The binding site on YneQ poses a mixed chemical problem. Aromatic and aliphatic side chains lie among acidic and basic ones, so a binder must fit an uneven surface while compensating any polar group it takes away from water. Here a helical minibinder of 75 residues meets that surface with its first and third helices. Every structure and effect on binding described below is a computed prediction, not a laboratory measurement.

Target sequence: MAFGIKRDELKHWKKEVEAGNIAFLTHYWADDRFPQMNTVTKVGCRDVDKLKQWGKKHGLKPKWIHEDEKYPHFDLIGSFEEDILKAEGKLDQLRRFKSVEK

Starting binder sequence: SEPPSAAELKQMKEMKAEFMAIAREKIRESGSKHPKKFEAEVLRALNAVPASSVQEALQEMMFILQELKKKLAAQ

Computed backbone of the complex, before any changes:
Amino acid sequence: MAFGIKRDELKHWKKEVEAGNIAFLTHYWADDRFPQMNTVTKVGCRDVDKLKQWGKKHGLKPKWIHEDEKYPHFDLIGSFEEDILKAEGKLDQLRRFKSVEK
Amino acid sequence: SEPPSAAELKQMKEMKAEFMAIAREKIRESGSKHPKKFEAEVLRALNAVPASSVQEALQEMMFILQELKKKLAAQ
């Protein structure tokens, strides 16, 4: 895991969220009890209504939005993470962390 | 509308146990003076997760864990 690259990625994600864009940030999350689930993807947007509508399109419940004054976001894992990143053309973000489906 | 299979119910039980183990670890690492209170809160929340689908249960349990992390940081 490259800490310097991750810091720049976080700054970029925050800038996109603040601009009102739907922004994606995949980061390492590891626990030996879930060996097949090593990532989580934050999906944020300053505009909560826009984030809710985007989430409904992907089957996400509005109650899963973590309230944050500046960076409201979903934390996606498992097949929601994989399926949504695929649908958004961002599946390569997962490949950097581990093997994804063939 | 359709109920989960026996295999799916087993998977949800295993997931709940694993998320509870993670939560205990986070509570311990935080140094909370009230670890049993936080453990009981998390267990009640995990037990209240609907048995709708494995993927939805996973998202519910992740949400519970992240809310715990926020509460521990705020204490």

Each candidate is made from, and compared with, the best design so far, called the parent. Substitutions are always in the binder.

## Candidate 1: A21E and E25D

Problem: Is the variant with A21E and E25D, both in helix 1, a poorer binder than the parent?

Solution: No, it is predicted to be equivalent, and the parent stays. Position 21 only grazes target R33, as alanine or glutamate. The shorter D25 keeps the salt bridge to R33 and no longer sits close to the negative charge of target D31, but the pair brings no net gain.

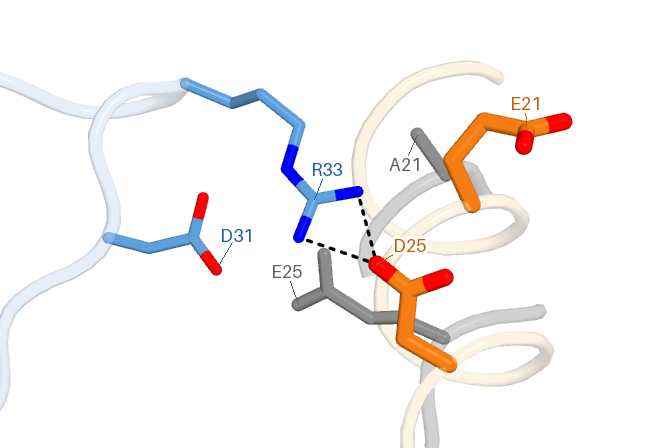
A21E and E25D beside target D31 and R33, with old side chains in gray, new ones in orange and target residues in blue. Dashes in these pictures mark polar contacts in a single prediction; the text follows the consensus of the predictions, so the two can differ.

## Candidate 2: L58F

Problem: Is the L58F variant predicted to bind more strongly?

Solution: No, it is predicted to bind more weakly and is dropped. In helix 3, L58 nestles against target M37 and I77. The phenylalanine variant cannot be placed reliably, so it is only an inference that the ring is too bulky.

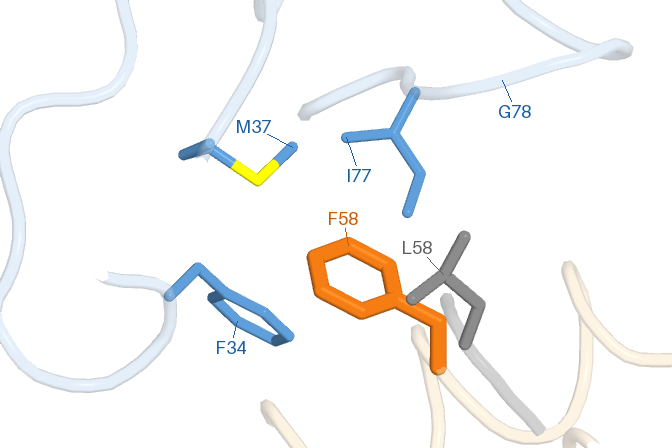
L58F with target F34, M37, I77 and G78.

## Candidate 3: M15I

Problem: Could M15I weaken the interaction with the target?

Solution: Unlikely; predicted binding stays similar, and M15 remains. Either side chain at this helix 1 position just brushes target F34, so its shape probably matters little.

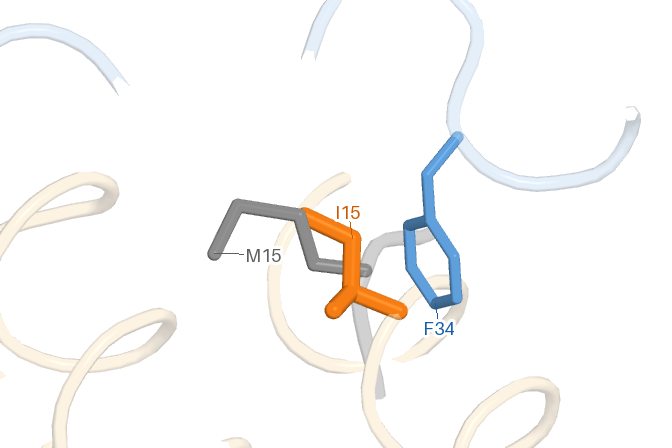
M15I near target F34.

## Candidate 4: K70H

Problem: Would K70H compromise the binder's hold on the target?

Solution: Probably not; the modelled hold is about the same, and the parent stands. K70, in helix 3, donates a hydrogen bond to the backbone of target E67, whereas histidine finds no lasting partner. That bond seems to be worth little, perhaps because water can replace it.

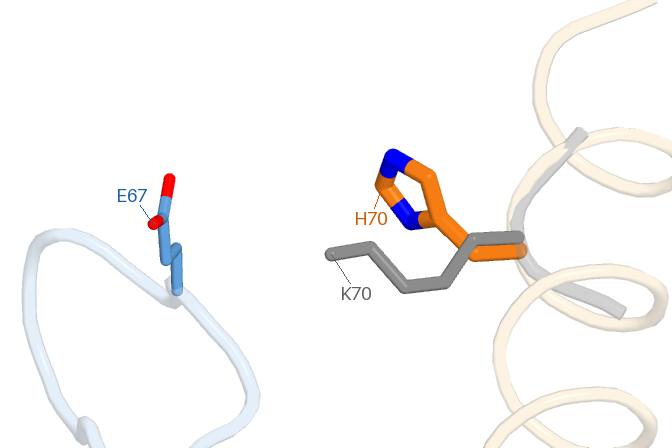
K70H near target E67.

## Candidate 5: F63T

Problem: How does F63T rate as a change to binding?

Solution: Harmful, by prediction, so F63 is kept. Its ring extends from helix 3 to lie against target W64 and H66. The variant yields no trustworthy bound structure, but a small, polar threonine presumably cannot replace that broad aromatic surface.

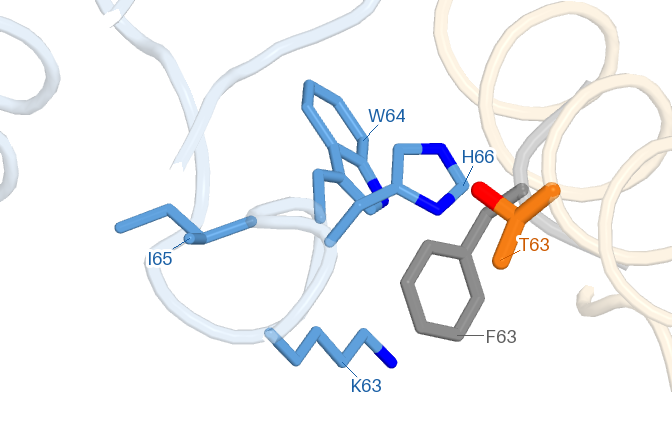
F63T with target K63, W64, I65 and H66.

## Candidate 6: Q59M

Problem: Is the Q59M variant a poorer binder than the parent?

Solution: No, it is predicted to be a far better binder and becomes the parent. In helix 3, Q59 rests on target W64 and hydrogen bonds to the backbone of target D75. Methionine gives up that bond, keeps W64 and also reaches target L76 and F80. Filling this hydrophobic hollow with a flexible, nonpolar chain apparently repays the lost bond many times over.

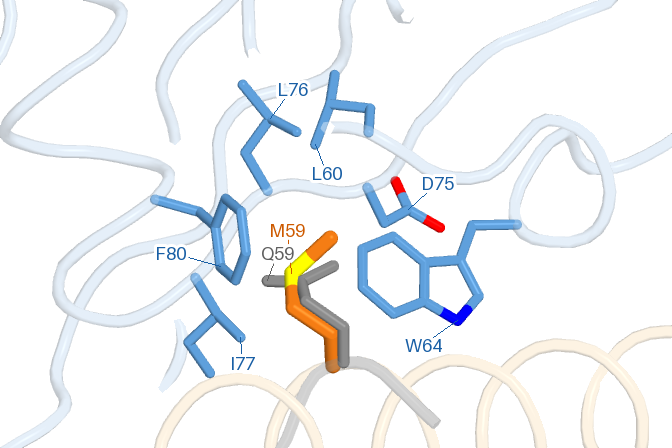
Q59M among target L60, W64, D75, L76, I77 and F80.

## Candidate 7: E60D

Problem: Is the E60D variant predicted to bind more strongly?

Solution: Yes, stronger binding is predicted, and E60D joins Q59M in the parent. E60, in helix 3, forms salt bridges with target K61 and K63, and both touches and hydrogen bonds to target W64. Aspartate retains all but the K61 bridge. The contacts alone do not explain the gain, though a shorter chain may sacrifice less freedom on binding.

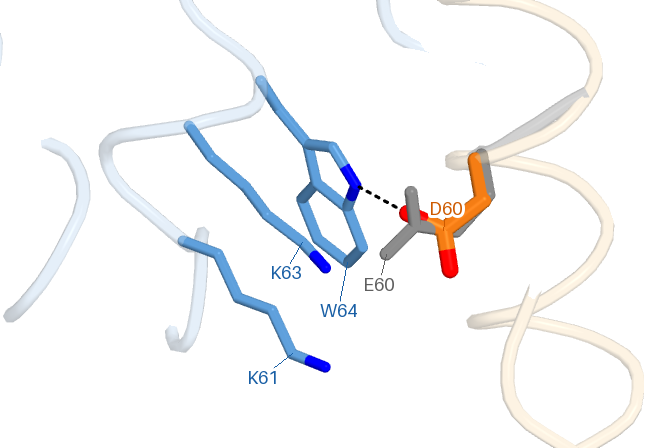
E60D with target K61, K63 and W64.

## Candidate 8: M62D

Problem: Could M62D weaken the interaction?

Solution: Yes, it is expected to weaken it greatly and is discarded. M62, in helix 3, lies against target W29 and I77. Aspartate still meets I77 and hydrogen bonds to W29, but brings its negative charge near target D75. Binder E18 and A21 also lose touch with target R33, and binder M59 with target L76. Repulsion and the cost of burying a charge plausibly unsettle the wider interface.

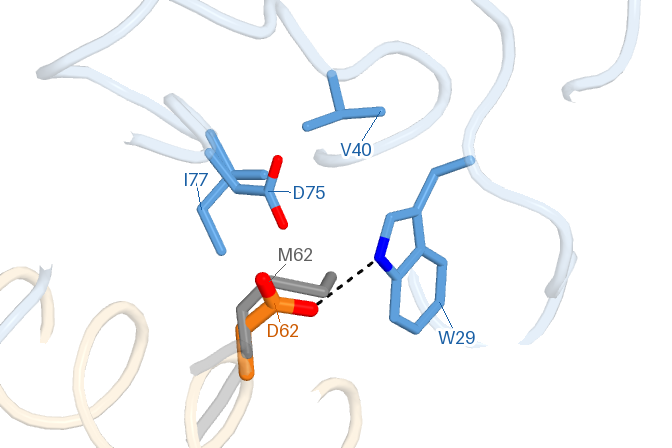
M62D with target W29, V40, D75 and I77.

## Candidate 9: A21S and E25D

Problem: Would A21S together with E25D compromise the binder's hold?

Solution: Unlikely; the computed hold hardly changes, and neither is carried forward. Serine keeps the contact that A21 makes with target R33 in this parent and adds hydrogen bonding to it. D25 again preserves the R33 salt bridge while avoiding target D31. The added bonds may merely replace ones made with water.

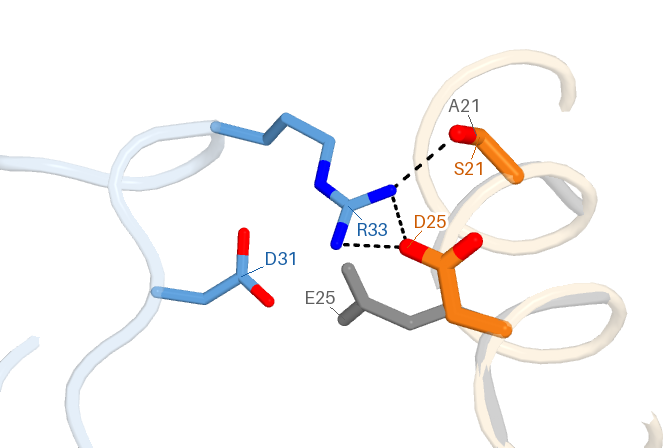
A21S and E25D beside target D31 and R33.

## Candidate 10: E56F

Problem: How does E56F rate as a change to binding?

Solution: Very harmful, according to the prediction, so E56 stays. This helix 3 glutamate leans on target W64 and F80 and pairs with target K61. Phenylalanine touches the same residues but cannot form the salt bridge, suggesting that charge matters here despite the aromatic neighbours.

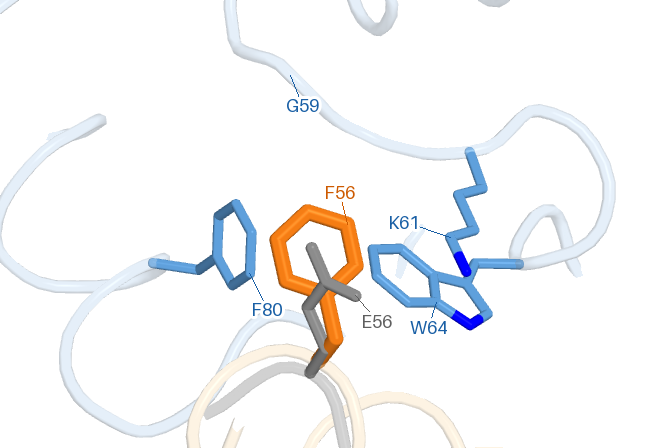
E56F with target G59, K61, W64 and F80.

## Candidate 11: L58F

Problem: With Q59M and E60D now present, is the L58F variant a poorer binder than the parent?

Solution: Yes, it is predicted to be much poorer, and leucine is retained. L58 still fits against target M37 and I77, while the variant again has no dependable placement. The nearby substitutions do not seem to have made room for a ring.

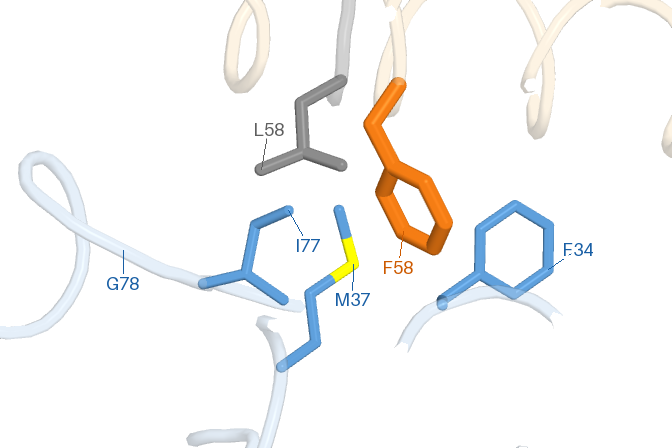
L58F beside target F34, M37, I77 and G78.

## Candidate 12: E18A and M62F

Problem: Is the variant with E18A and M62F predicted to bind more strongly?

Solution: Yes, it binds more strongly in the model, and both substitutions enter the parent. In helix 1, A18 touches target R33 and F34 as glutamate does. F62 keeps methionine's contacts with target W29 and I77 and extends to V40 and D75. Broader nonpolar coverage would fit with the M62D result, but neither substitution is tested alone, so the credit belongs to the pair.

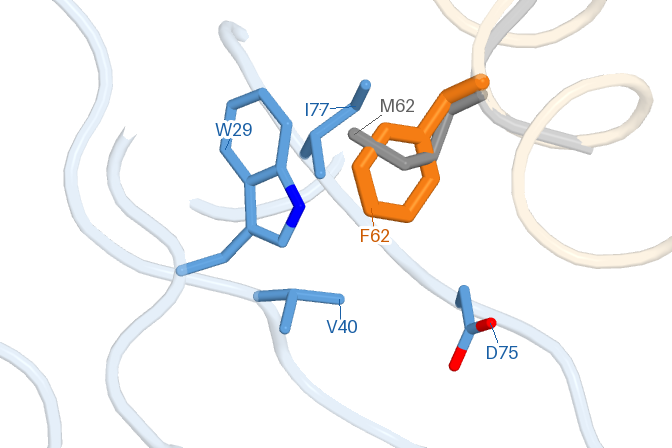
M62F with target W29, V40, D75 and I77.

## Candidate 13: Q55E and E67K

Problem: Could Q55E and E67K, both in helix 3, weaken the interaction?

Solution: Unlikely; it is predicted to stay similar, and the parent is unchanged. Q55 hydrogen bonds to target S79 and rests against S79 and F80, which E55 only skims. K67 likewise gives up a hydrogen bond and most contact with target H66. Binder Q66 also parts from H66, and binder K70 from the backbone of target E67. These contacts appear dispensable.

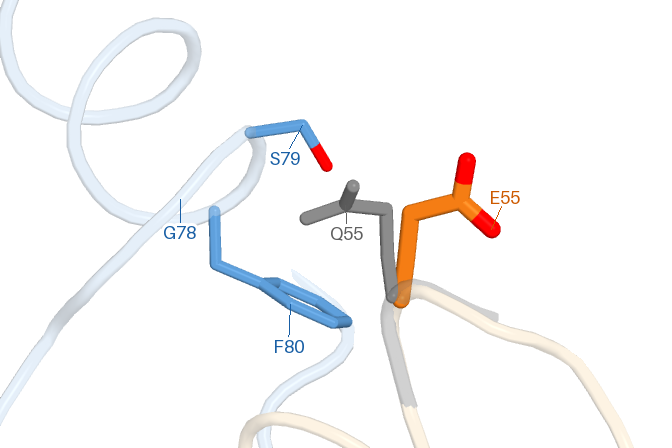
Q55E with target G78, S79 and F80.

## Candidate 14: R44K

Problem: Would R44K compromise the binder's hold?

Solution: Probably not; a similar hold is expected, and R44 stays. This helix 2 position keeps its positive charge, and neither side chain makes a persistent contact with the target.

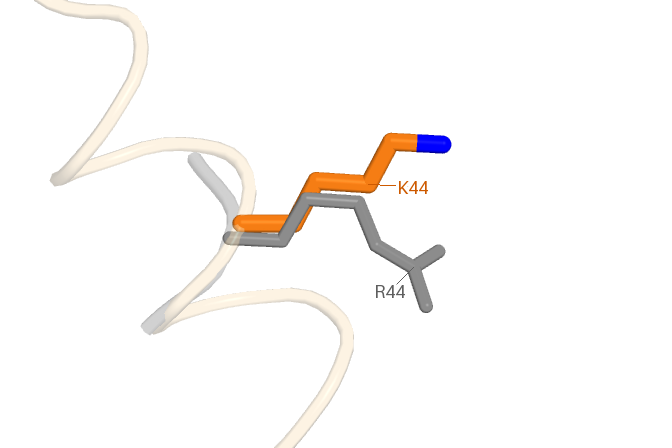
R44K, with no target residue near enough to be drawn.

## Candidate 15: I22R

Problem: How does I22R rate as a change to binding?

Solution: About neutral in the prediction, so it is not adopted. In helix 1, I22 sits against target W29, D31, R33 and F34. Arginine keeps W29 and D31 and forms a salt bridge with the latter, but loses F34 and places its charge near the positive R33. Gains and losses may cancel.

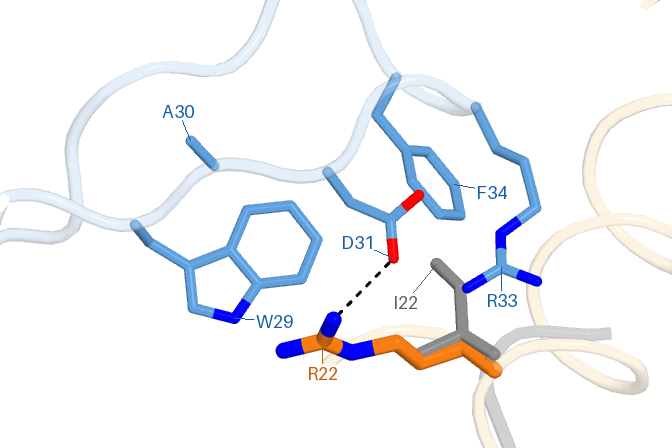
I22R among target W29, A30, D31, R33 and F34.

## Candidate 16: Q55N

Problem: Is the Q55N variant a poorer binder than the parent?

Solution: No, it is modelled as equivalent, and Q55 remains. The shorter amide still hydrogen bonds to target S79 and touches target F80, but loses the bond to the S79 backbone. As in candidate 13, that bond seems to count for little.

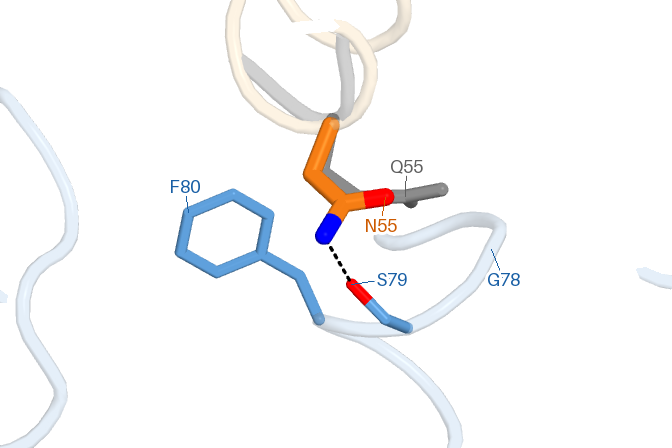
Q55N with target G78, S79 and F80.

## Candidate 17: E25D

Problem: Is the variant with E25D alone predicted to bind more strongly?

Solution: No, predicted binding is comparable, and the parent stands. Aspartate lies against target R33, keeping the salt bridge and escaping target D31. Nearby contacts reshuffle: target F34 trades binder A18 and I22 for L58, and target M37 trades binder L58 for F62. Either acid seems adequate for R33.

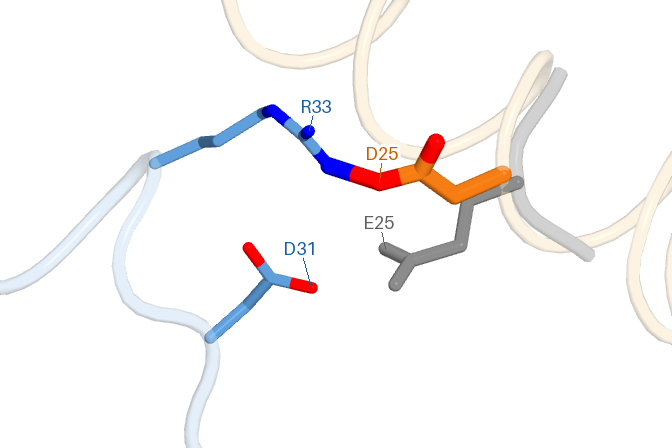
E25D beside target D31 and R33.

## Candidate 18: Q66R

Problem: Could Q66R weaken the interaction?

Solution: Unlikely; computed binding stays similar, and Q66 is kept. Both side chains reach from helix 3 to target H66. Arginine adds a salt bridge to target D75 but also approaches the positive target K42, which may offset the attraction.

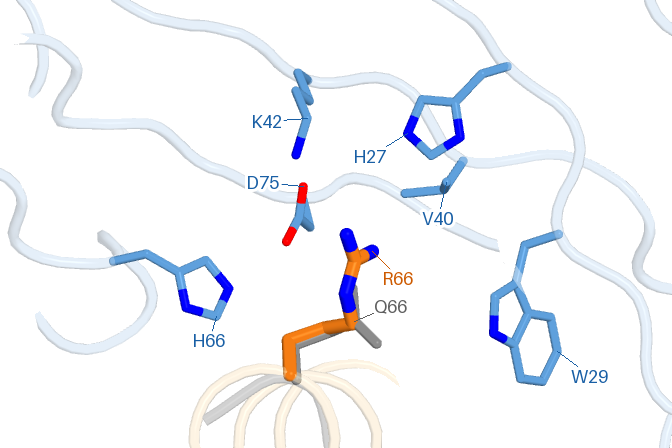
Q66R with target H27, W29, V40, K42, H66 and D75.

## Candidate 19: E67L

Problem: Would E67L compromise the binder's hold?

Solution: Unlikely; the predicted hold is much the same, and the parent stays. Binder E67 touches and hydrogen bonds to target H66, which leucine scarcely reaches. As in candidate 13, binder Q66 loses H66 and binder K70 loses the backbone of target E67, again suggesting that this end of helix 3 contributes little.

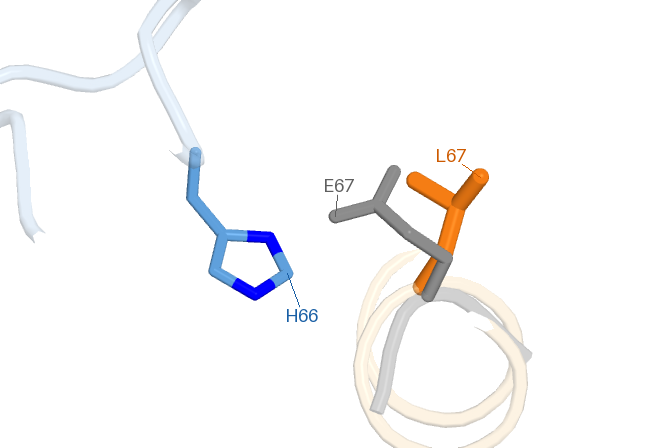
E67L near target H66.

## What YneQ asks of a binder

The best design is candidate 12, which carries E18A, Q59M, E60D and M62F and is predicted to bind far better than the start.

Final binder sequence: SEPPSAAELKQMKEMKAAFMAIAREKIRESGSKHPKKFEAEVLRALNAVPASSVQEALMDMFFILQELKKKLAAQ

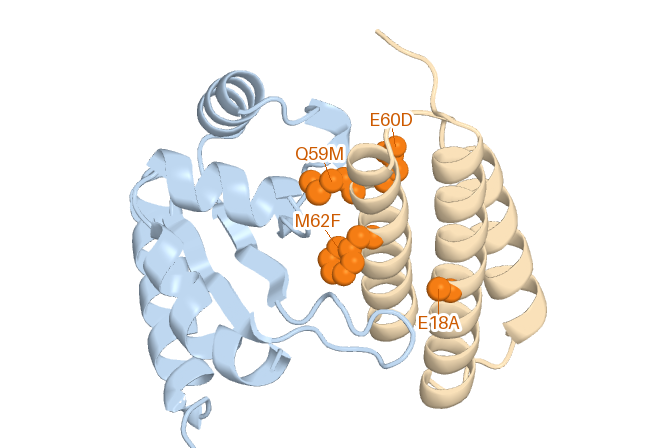
The whole final complex, with the target in pale blue, the binder in pale orange and the side chains that differ from the start as orange spheres.

The predictions favor a hydrophobic core on the binder's helix 3, with each side chain sized for its place: leucine at 58 against target M37 and I77, methionine at 59 among target W64, L76 and F80, and phenylalanine at 63 on target W64 and H66. Position 62 suits a large nonpolar residue facing target W29 and I77, with phenylalanine favored when it comes with E18A. Beside this core they favor acids, with glutamate at 56 for target K61 and aspartate at 60 for target K63 and W64.

Helix 1 covers the target loop from W29 to F34 and tolerates the substitutions tried there, although position 25 is only ever tested as an acid. Binder positions 55, 66, 67 and 70 are similarly forgiving, and new salt bridges from 22 or 66, each beside a like charge, bring no predicted gain. What the predictions advise against is a bulky ring at 58, a small polar residue at 63, a negative charge at 62 next to target D75, and trading the acid at 56 for an aromatic side chain.